# Recognition of a MoaD/ThiS family protein by a nanobody

A phenylalanine sits in a loop of the target, a MoaD/ThiS family protein from Bacillota, near a helical surface where leucines mingle with glutamates. The site thus offers a binder both nonpolar surface and negative charge. Here the binder is a 124-residue nanobody, numbered sequentially along its chain rather than by an antibody scheme.

Target sequence: MAKVKFLPPLNQKTTKELFEIEADTLLELCLLLMEKFRLPNTLFFSPCGGLSKDIVILVNRRNAHTLKGLETDLNQDTEVLVMRYFVGG

Starting nanobody: QVQLQQSGGGLVQAGGSLRLSCAASGRTSSIKATGWFRQAPGKEREFVGGIYTVLGYTTYADSVRGRFTISRDDAKATVYLQMNSLKPEDTAVYYCATTSRYRIRSHDSGLHIWGQGTQVTVSS

All structures and binding outcomes described here come from computation, not experiment.

In the starting design, CDR2 residues Y52, V54, L55 and Y57 cover a patch that includes target L27, L31 and F45. From CDR3, Y102 lies against the target helix, R103 pairs with target E22 and D24, and R105 rests on target T25. K32 in CDR1 forms a salt bridge with target E35. Each candidate carries substitutions in the nanobody and is compared with the baseline, the best design so far.

## 1. Y52S/T58I

This pair of CDR2 substitutions is predicted to be severely damaging. In the baseline, Y52 lies against target L27, E28 and L31 and hydrogen-bonds to E28, while T58 has no stable contact. The candidate cannot be placed reliably on the target. Losing the aromatic ring is a plausible cause, although the two substitutions are not separated.

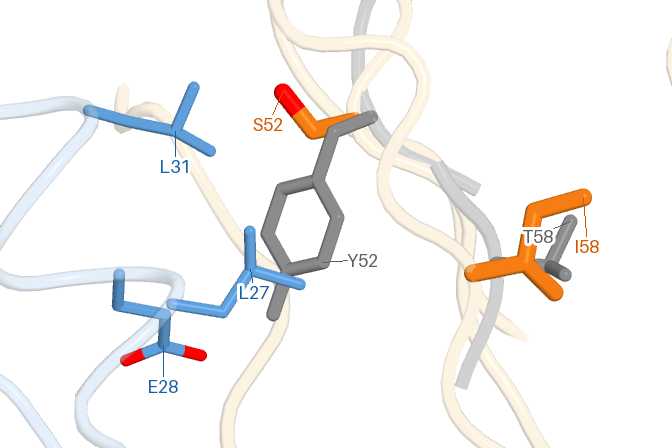
Y52S/T58I is overlaid on the baseline pose, with old side chains in gray, new ones in orange, and target L27, E28 and L31 in blue. In every panel, a dashed line is a polar contact in that particular model; the text follows the consensus of the predictions, so the two can differ.

## 2. T59V

T59V in CDR2 is predicted to be tolerated, with no clear gain. The threonine has no consistent partner, and valine only grazes target L27. Elsewhere, binder Y102 and the backbone of I104 pick up contacts with target E28, while binder Y57 leaves target G49. These shifts seem to amount to little, and the starting design remains the baseline.

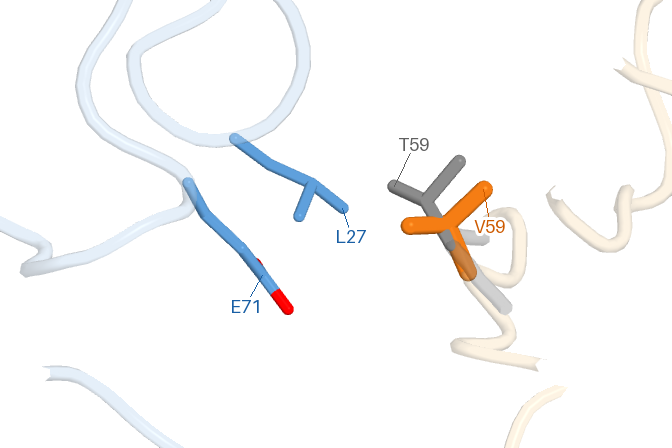
T59V is shown with target L27 and E71.

## 3. Y52L/R103M

With Y52L in CDR2 and R103M in CDR3, predicted binding is weaker. Leucine lacks the flat ring and hydroxyl that Y52 presents to the target helix, and uncharged methionine cannot reproduce the salt bridges from R103 to target E22 and D24. Either loss could matter, but no dependable binding geometry emerges to show what the new residues do.

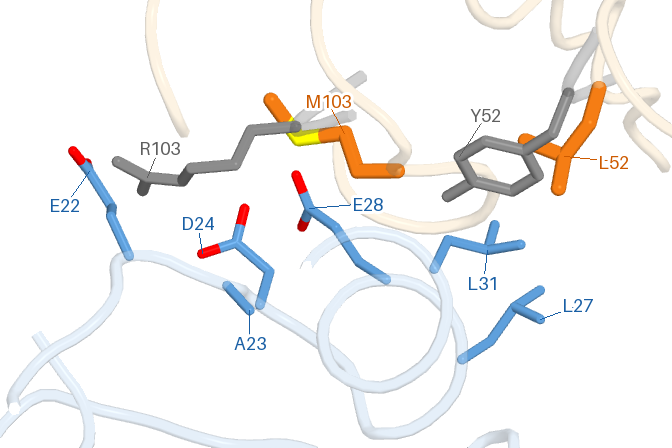
Y52L/R103M appears with target E22, D24, L27, E28 and L31.

## 4. Y52F

Y52F leaves predicted binding essentially unchanged. Phenylalanine keeps the packing against target L27, E28 and L31 but gives up the hydrogen bond to E28, which gains one from the backbone of binder I104. In the framework, D62 pairs with target K68, while R65 brings a like charge near that lysine. The hydroxyl therefore appears dispensable when the ring stays. The baseline keeps tyrosine.

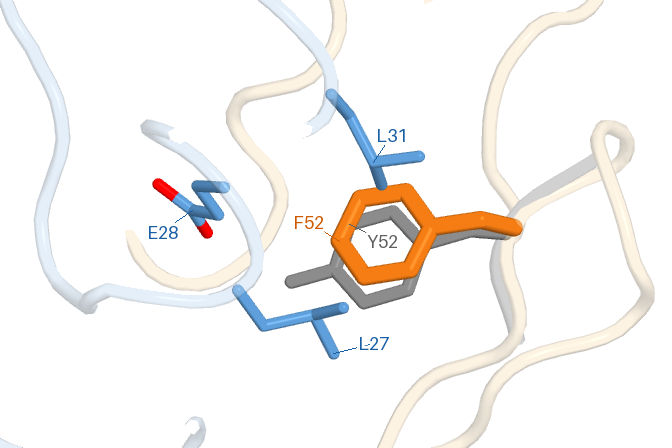
Y52F is drawn beside target L27, E28 and L31.

## 5. Y102K/R103W

Combining Y102K and R103W in CDR3 is computed to be unfavorable. Lysine replaces a ring that covers target L31, L32 and E35, and tryptophan removes the positive charge facing target E22 and D24. The candidate's position on the target is uncertain, so a mismatch, with charge over leucines and a ring among acids, is only an inference.

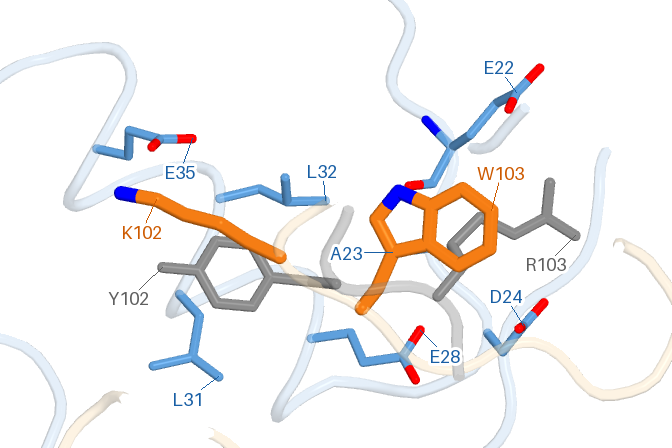
Y102K/R103W is overlaid on the baseline pose, with target E22, D24, L31, L32 and E35.

## 6. Y57I

The Y57I candidate is predicted to bind more tightly and becomes the baseline. At this CDR2 position, isoleucine touches the same target residues as tyrosine: L27 in the helix, and F45 and G49 in the loop. The list of partners does not explain the gain. A compact, branched hydrocarbon may simply fit this nonpolar patch better than a long, flat phenol.

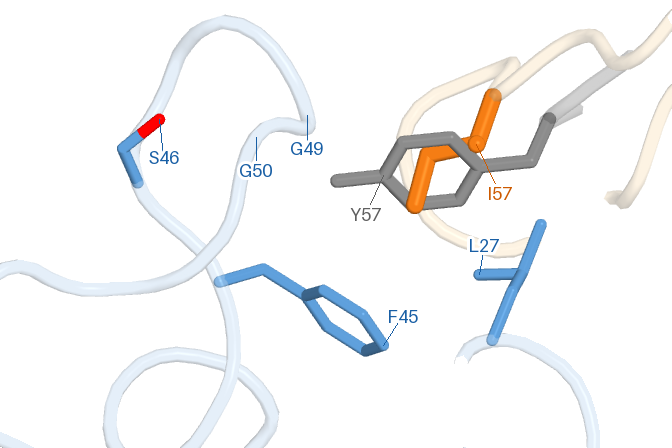
Y57I is shown with target L27, F45 and G49.

## 7. L55Q/I104H

Predicted binding is much weaker after L55Q/I104H. In the baseline, L55 of CDR2 rests on target F45, and I104 of CDR3 just brushes target E28. Both replacements are more polar, and the candidate has no trustworthy docked arrangement. An amide is probably a poor substitute for leucine beside a phenyl ring, though the histidine may also contribute.

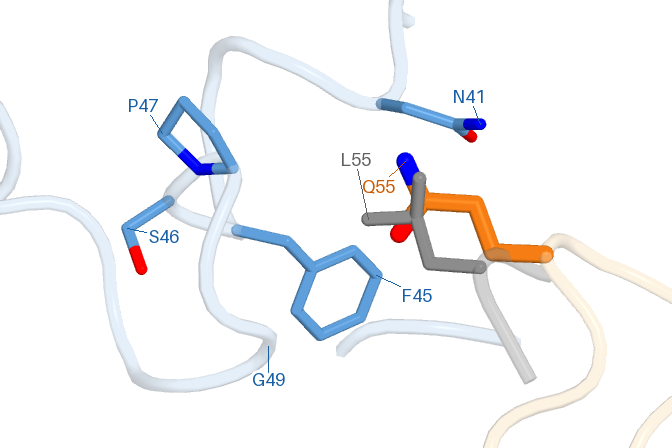
L55Q appears with target N41, F45 and S46.

## 8. T99S/R101K

The conservative CDR3 pair T99S/R101K is predicted to be advantageous, and both substitutions join Y57I in the baseline. Neither position holds a lasting contact with the target before or after, so the contacts offer no explanation. An indirect effect on the shape of CDR3 is possible.

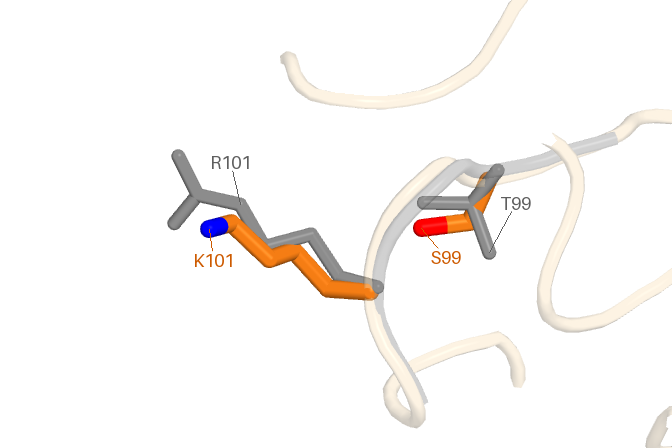
T99S/R101K is shown with no target residue near enough to draw.

## 9. I57Y

Restoring tyrosine with I57Y is computed to be strongly unfavorable. The ring still meets target L27, F45 and G49 and even reaches L70, but binder V54 loses its contact with target F45. The larger side chain may disturb its neighbor's packing. Touching more of the target does not necessarily mean fitting it better, and isoleucine stays.

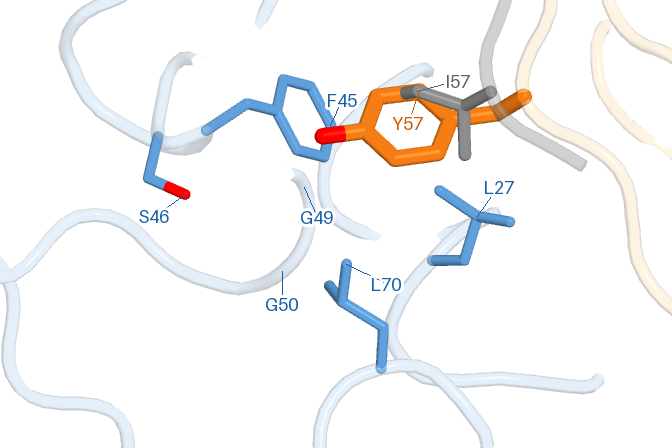
I57Y is drawn with target L27, F45, G49 and L70.

## 10. R103Y/R105K

With R103Y/R105K in CDR3, the nanobody is predicted to bind far more weakly. Tyrosine lies along target E22, A23 and D24 and hydrogen-bonds to E22, but arginine's salt bridges to E22 and D24 disappear, as does its packing on L32. K105 preserves the backbone hydrogen bond to target E28 and the salt bridge to D73, while losing target T25. The missing charge at 103 is a likely, though not isolated, cause.

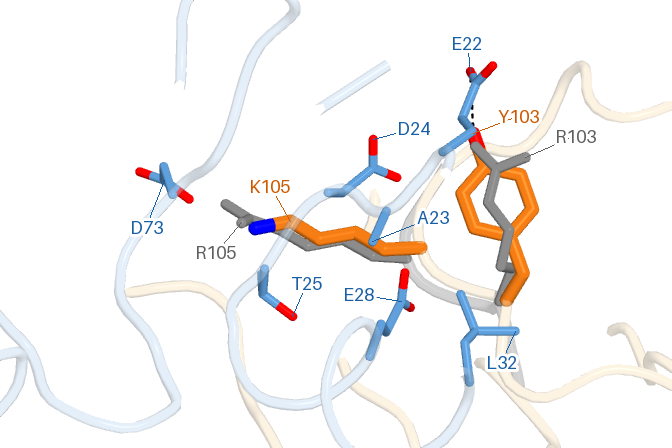
R103Y/R105K appears with target E22, D24, T25, E28, L32 and D73.

## 11. L55V/R103K

L55V/R103K is predicted to be highly damaging. Lysine retains the salt bridges to target E22 and D24 but not arginine's packing against E22 and L32. V55 keeps target F45 and adds L31, yet binder V54 parts from target L31, M34 and F45. Preserving charge and hydrophobic character seems insufficient when the shapes change, and either substitution could be responsible.

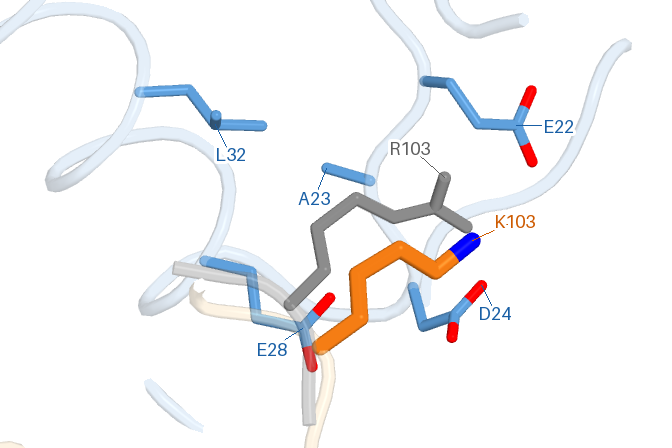
R103K is shown with target E22, D24 and L32.

## 12. Y102N

Y102N alone makes predicted binding much weaker. The CDR3 tyrosine spreads across target L31, L32, M34 and E35. Asparagine hydrogen-bonds to E35 but packs only against L31, and binder V54 also loses target M34. This helical face appears to need broad coverage that a small polar side chain cannot supply.

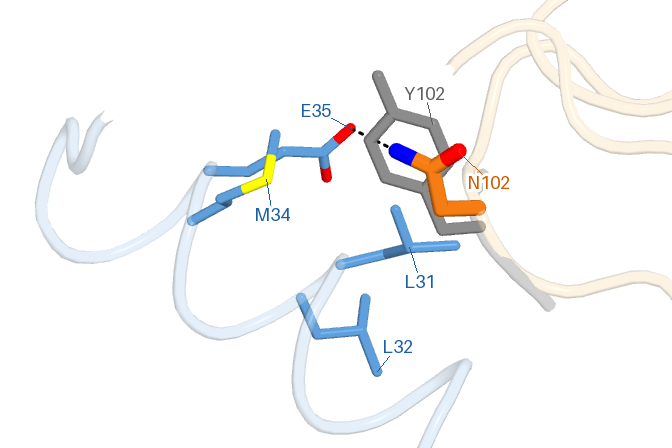
Y102N is drawn beside target L31, L32, M34 and E35.

## 13. I57V

I57V is computed to be very unfavorable. Shorter by one carbon, valine still touches target L27 but no longer reaches F45 or G49. Binder V54 also loses target F45, and binder R103 loses target L32. Taken with the tyrosine result, this suggests a narrow size preference: position 57 must span from helix to loop without excess bulk.

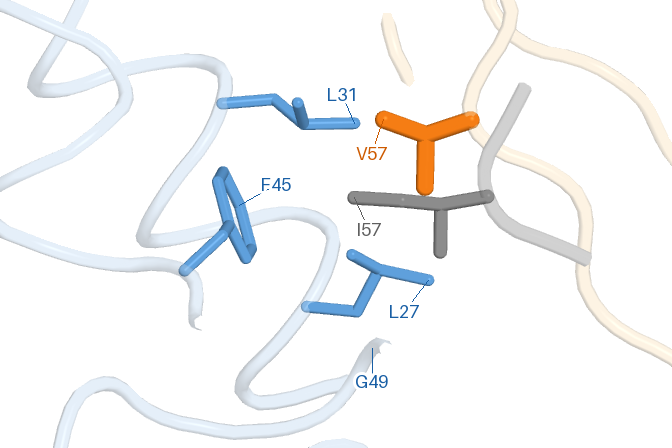
I57V appears with target L27, L31, F45 and G49.

## 14. I57Y/Y102R

The I57Y/Y102R candidate is predicted to bind much more weakly. R102 forms a salt bridge with target E35, but binder K32 loses its own, and packing from position 102 shrinks to target L31. Y57 trades target G49 for L70, while binder V54 leaves target M34 and F45. Because I57Y is already very costly alone, the arginine's share cannot be judged.

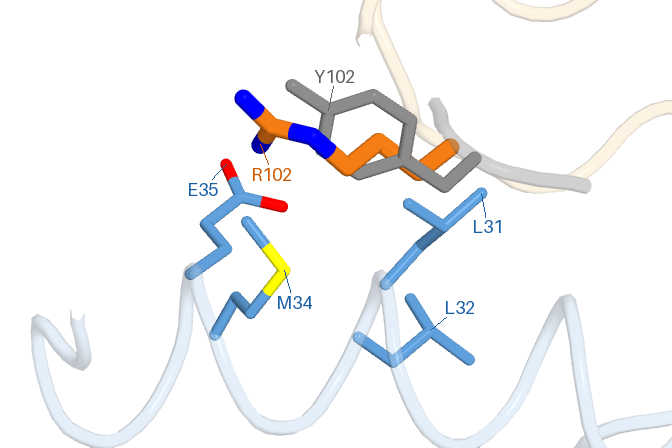
Y102R is shown with target L31, L32, M34 and E35.

## 15. I57K/R105Y

For I57K/R105Y, predicted binding is far weaker. Lysine keeps isoleucine's partners and adds a hydrogen bond to the backbone of target G49, but binder V54 loses target M34 and F45. Y105 lies on target D24 and E28, giving up the backbone hydrogen bond to E28 and the salt bridge to D73. Charge in a nonpolar patch and its removal from an acidic one may both hurt.

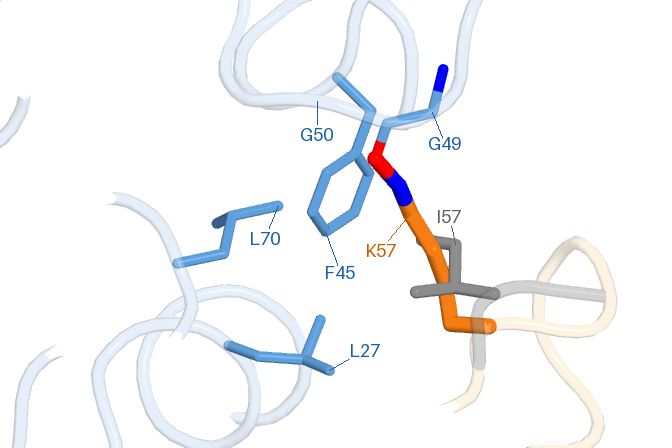
I57K is drawn with target L27, F45 and G49.

## 16. R105I/S106T

The adjacent CDR3 substitutions R105I/S106T are predicted to be severely damaging. Isoleucine only skims target D24, T25 and E28, without the baseline's bonds to E28 and D73. T106 packs against and hydrogen-bonds to target D24, which serine hardly reaches. That gain apparently cannot offset the losses, which include binder Y52's packing on target E28 and binder T59's hydrogen bond to target E71.

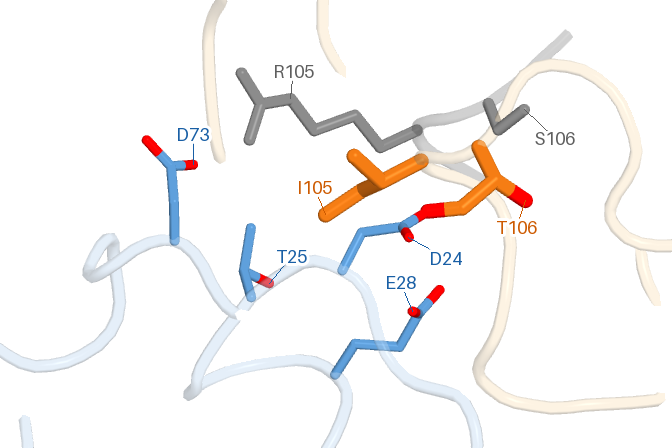
R105I/S106T appears with target D24, T25, E28 and D73.

## 17. Y102I/I104Y

Exchanging two CDR3 residues through Y102I/I104Y is computed to be unfavorable. I102 still covers target L31, L32 and E35, with E28 in place of M34. Y104 makes no persistent contact, and the backbone hydrogen bond to target E28 is gone. That glutamate gains a salt bridge with binder R103 but loses binder Y52, while binder T59 releases target E71. The rearrangement around E28 may account for the decline.

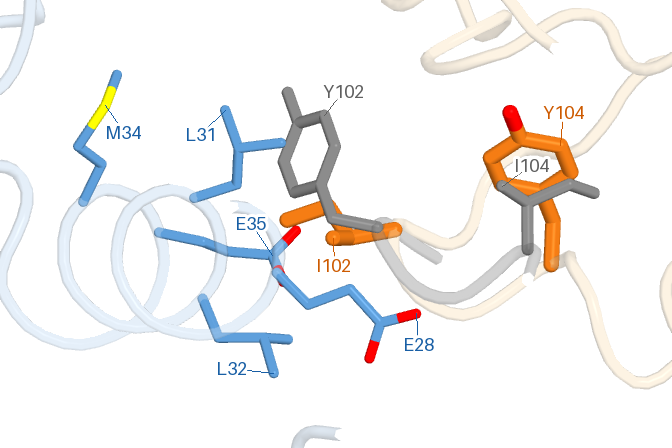
Y102I/I104Y is shown with target E28, L31, L32, M34 and E35.

## 18. S29F/L55V

S29F/L55V gives much weaker predicted binding. Position 29 in CDR1 has no regular target partner as either residue. As in candidate 11, V55 touches target L31 and F45 while binder V54 loses target L31, M34 and F45. The recurrence suggests that valine, branched close to the backbone, displaces its neighbor, although L55V is never tested alone.

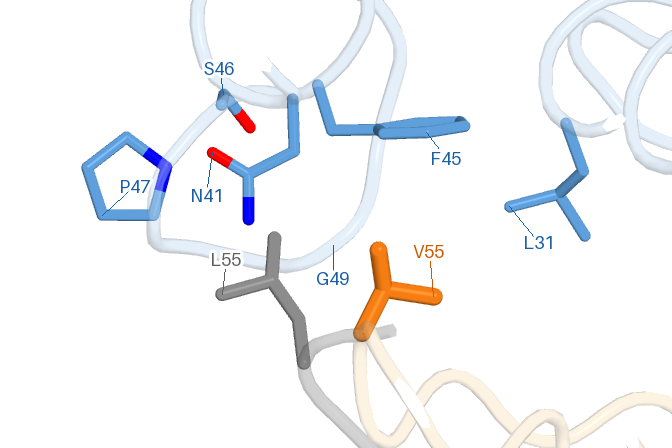
L55V is drawn with target L31, N41 and F45.

## 19. T58L/S106R

With T58L/S106R, predicted binding is stronger, and both substitutions enter the baseline. In CDR2, leucine gives up threonine's marginal contact with target E71. In CDR3, arginine packs against target D24, which serine only grazes. Extra positive charge plausibly suits this acidic loop, but R106 shows no salt bridge, and neither substitution can be credited separately.

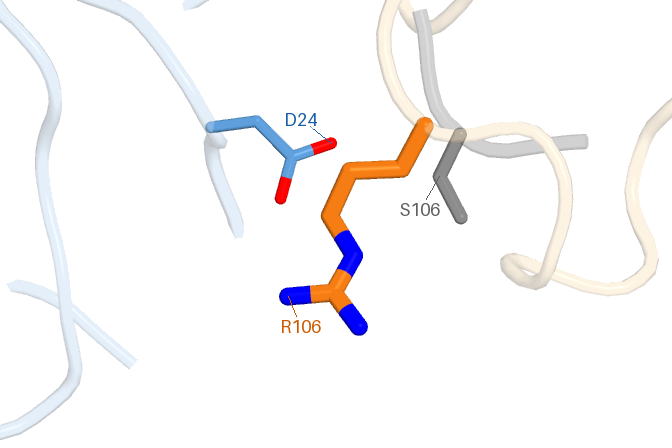
S106R appears beside target D24.

## The resulting design

The best design overall is candidate 19, which carries Y57I/T58L/T99S/R101K/S106R and is predicted to bind far more tightly than the starting nanobody. Its interface is modelled with confidence.

Final sequence: QVQLQQSGGGLVQAGGSLRLSCAASGRTSSIKATGWFRQAPGKEREFVGGIYTVLGILTYADSVRGRFTISRDDAKATVYLQMNSLKPEDTAVYYCATSSKYRIRRHDSGLHIWGQGTQVTVSS

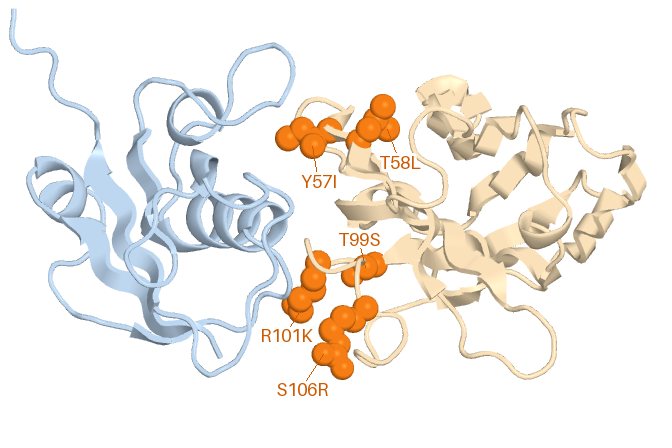
The final complex shows the target in pale blue and the nanobody in pale orange, with side chains that differ from the start as orange spheres.

## What this target wants from a binder

The predictions favor closely fitted nonpolar side chains over target L27, L31, M34 and F45. In CDR2, that means isoleucine at 57, leucine at 55, and an aromatic ring at 52, where tyrosine and phenylalanine do about equally well. Binder V54 should keep its packing, which many weaker candidates lose. In CDR3, tyrosine at 102 provides broad coverage of the helix.

Around this core, the predictions favor positive charges and hydrogen-bond donors facing the target's acids. Binder K32 pairs with target E35, R103 with target D24, and framework R65 with target E71, while the backbone at binder I104 and R105 bonds to target E28. The best design has arginine at 103, 105 and 106, although the evidence for each comes from paired substitutions.

The clearest things to avoid are valine or tyrosine at binder position 57 and a small polar residue at 102. More tentatively, the predictions discourage replacing L55, R103 or R105, even with similar residues. On this surface, a new hydrogen bond or salt bridge is not expected to repay the loss of well-fitted packing.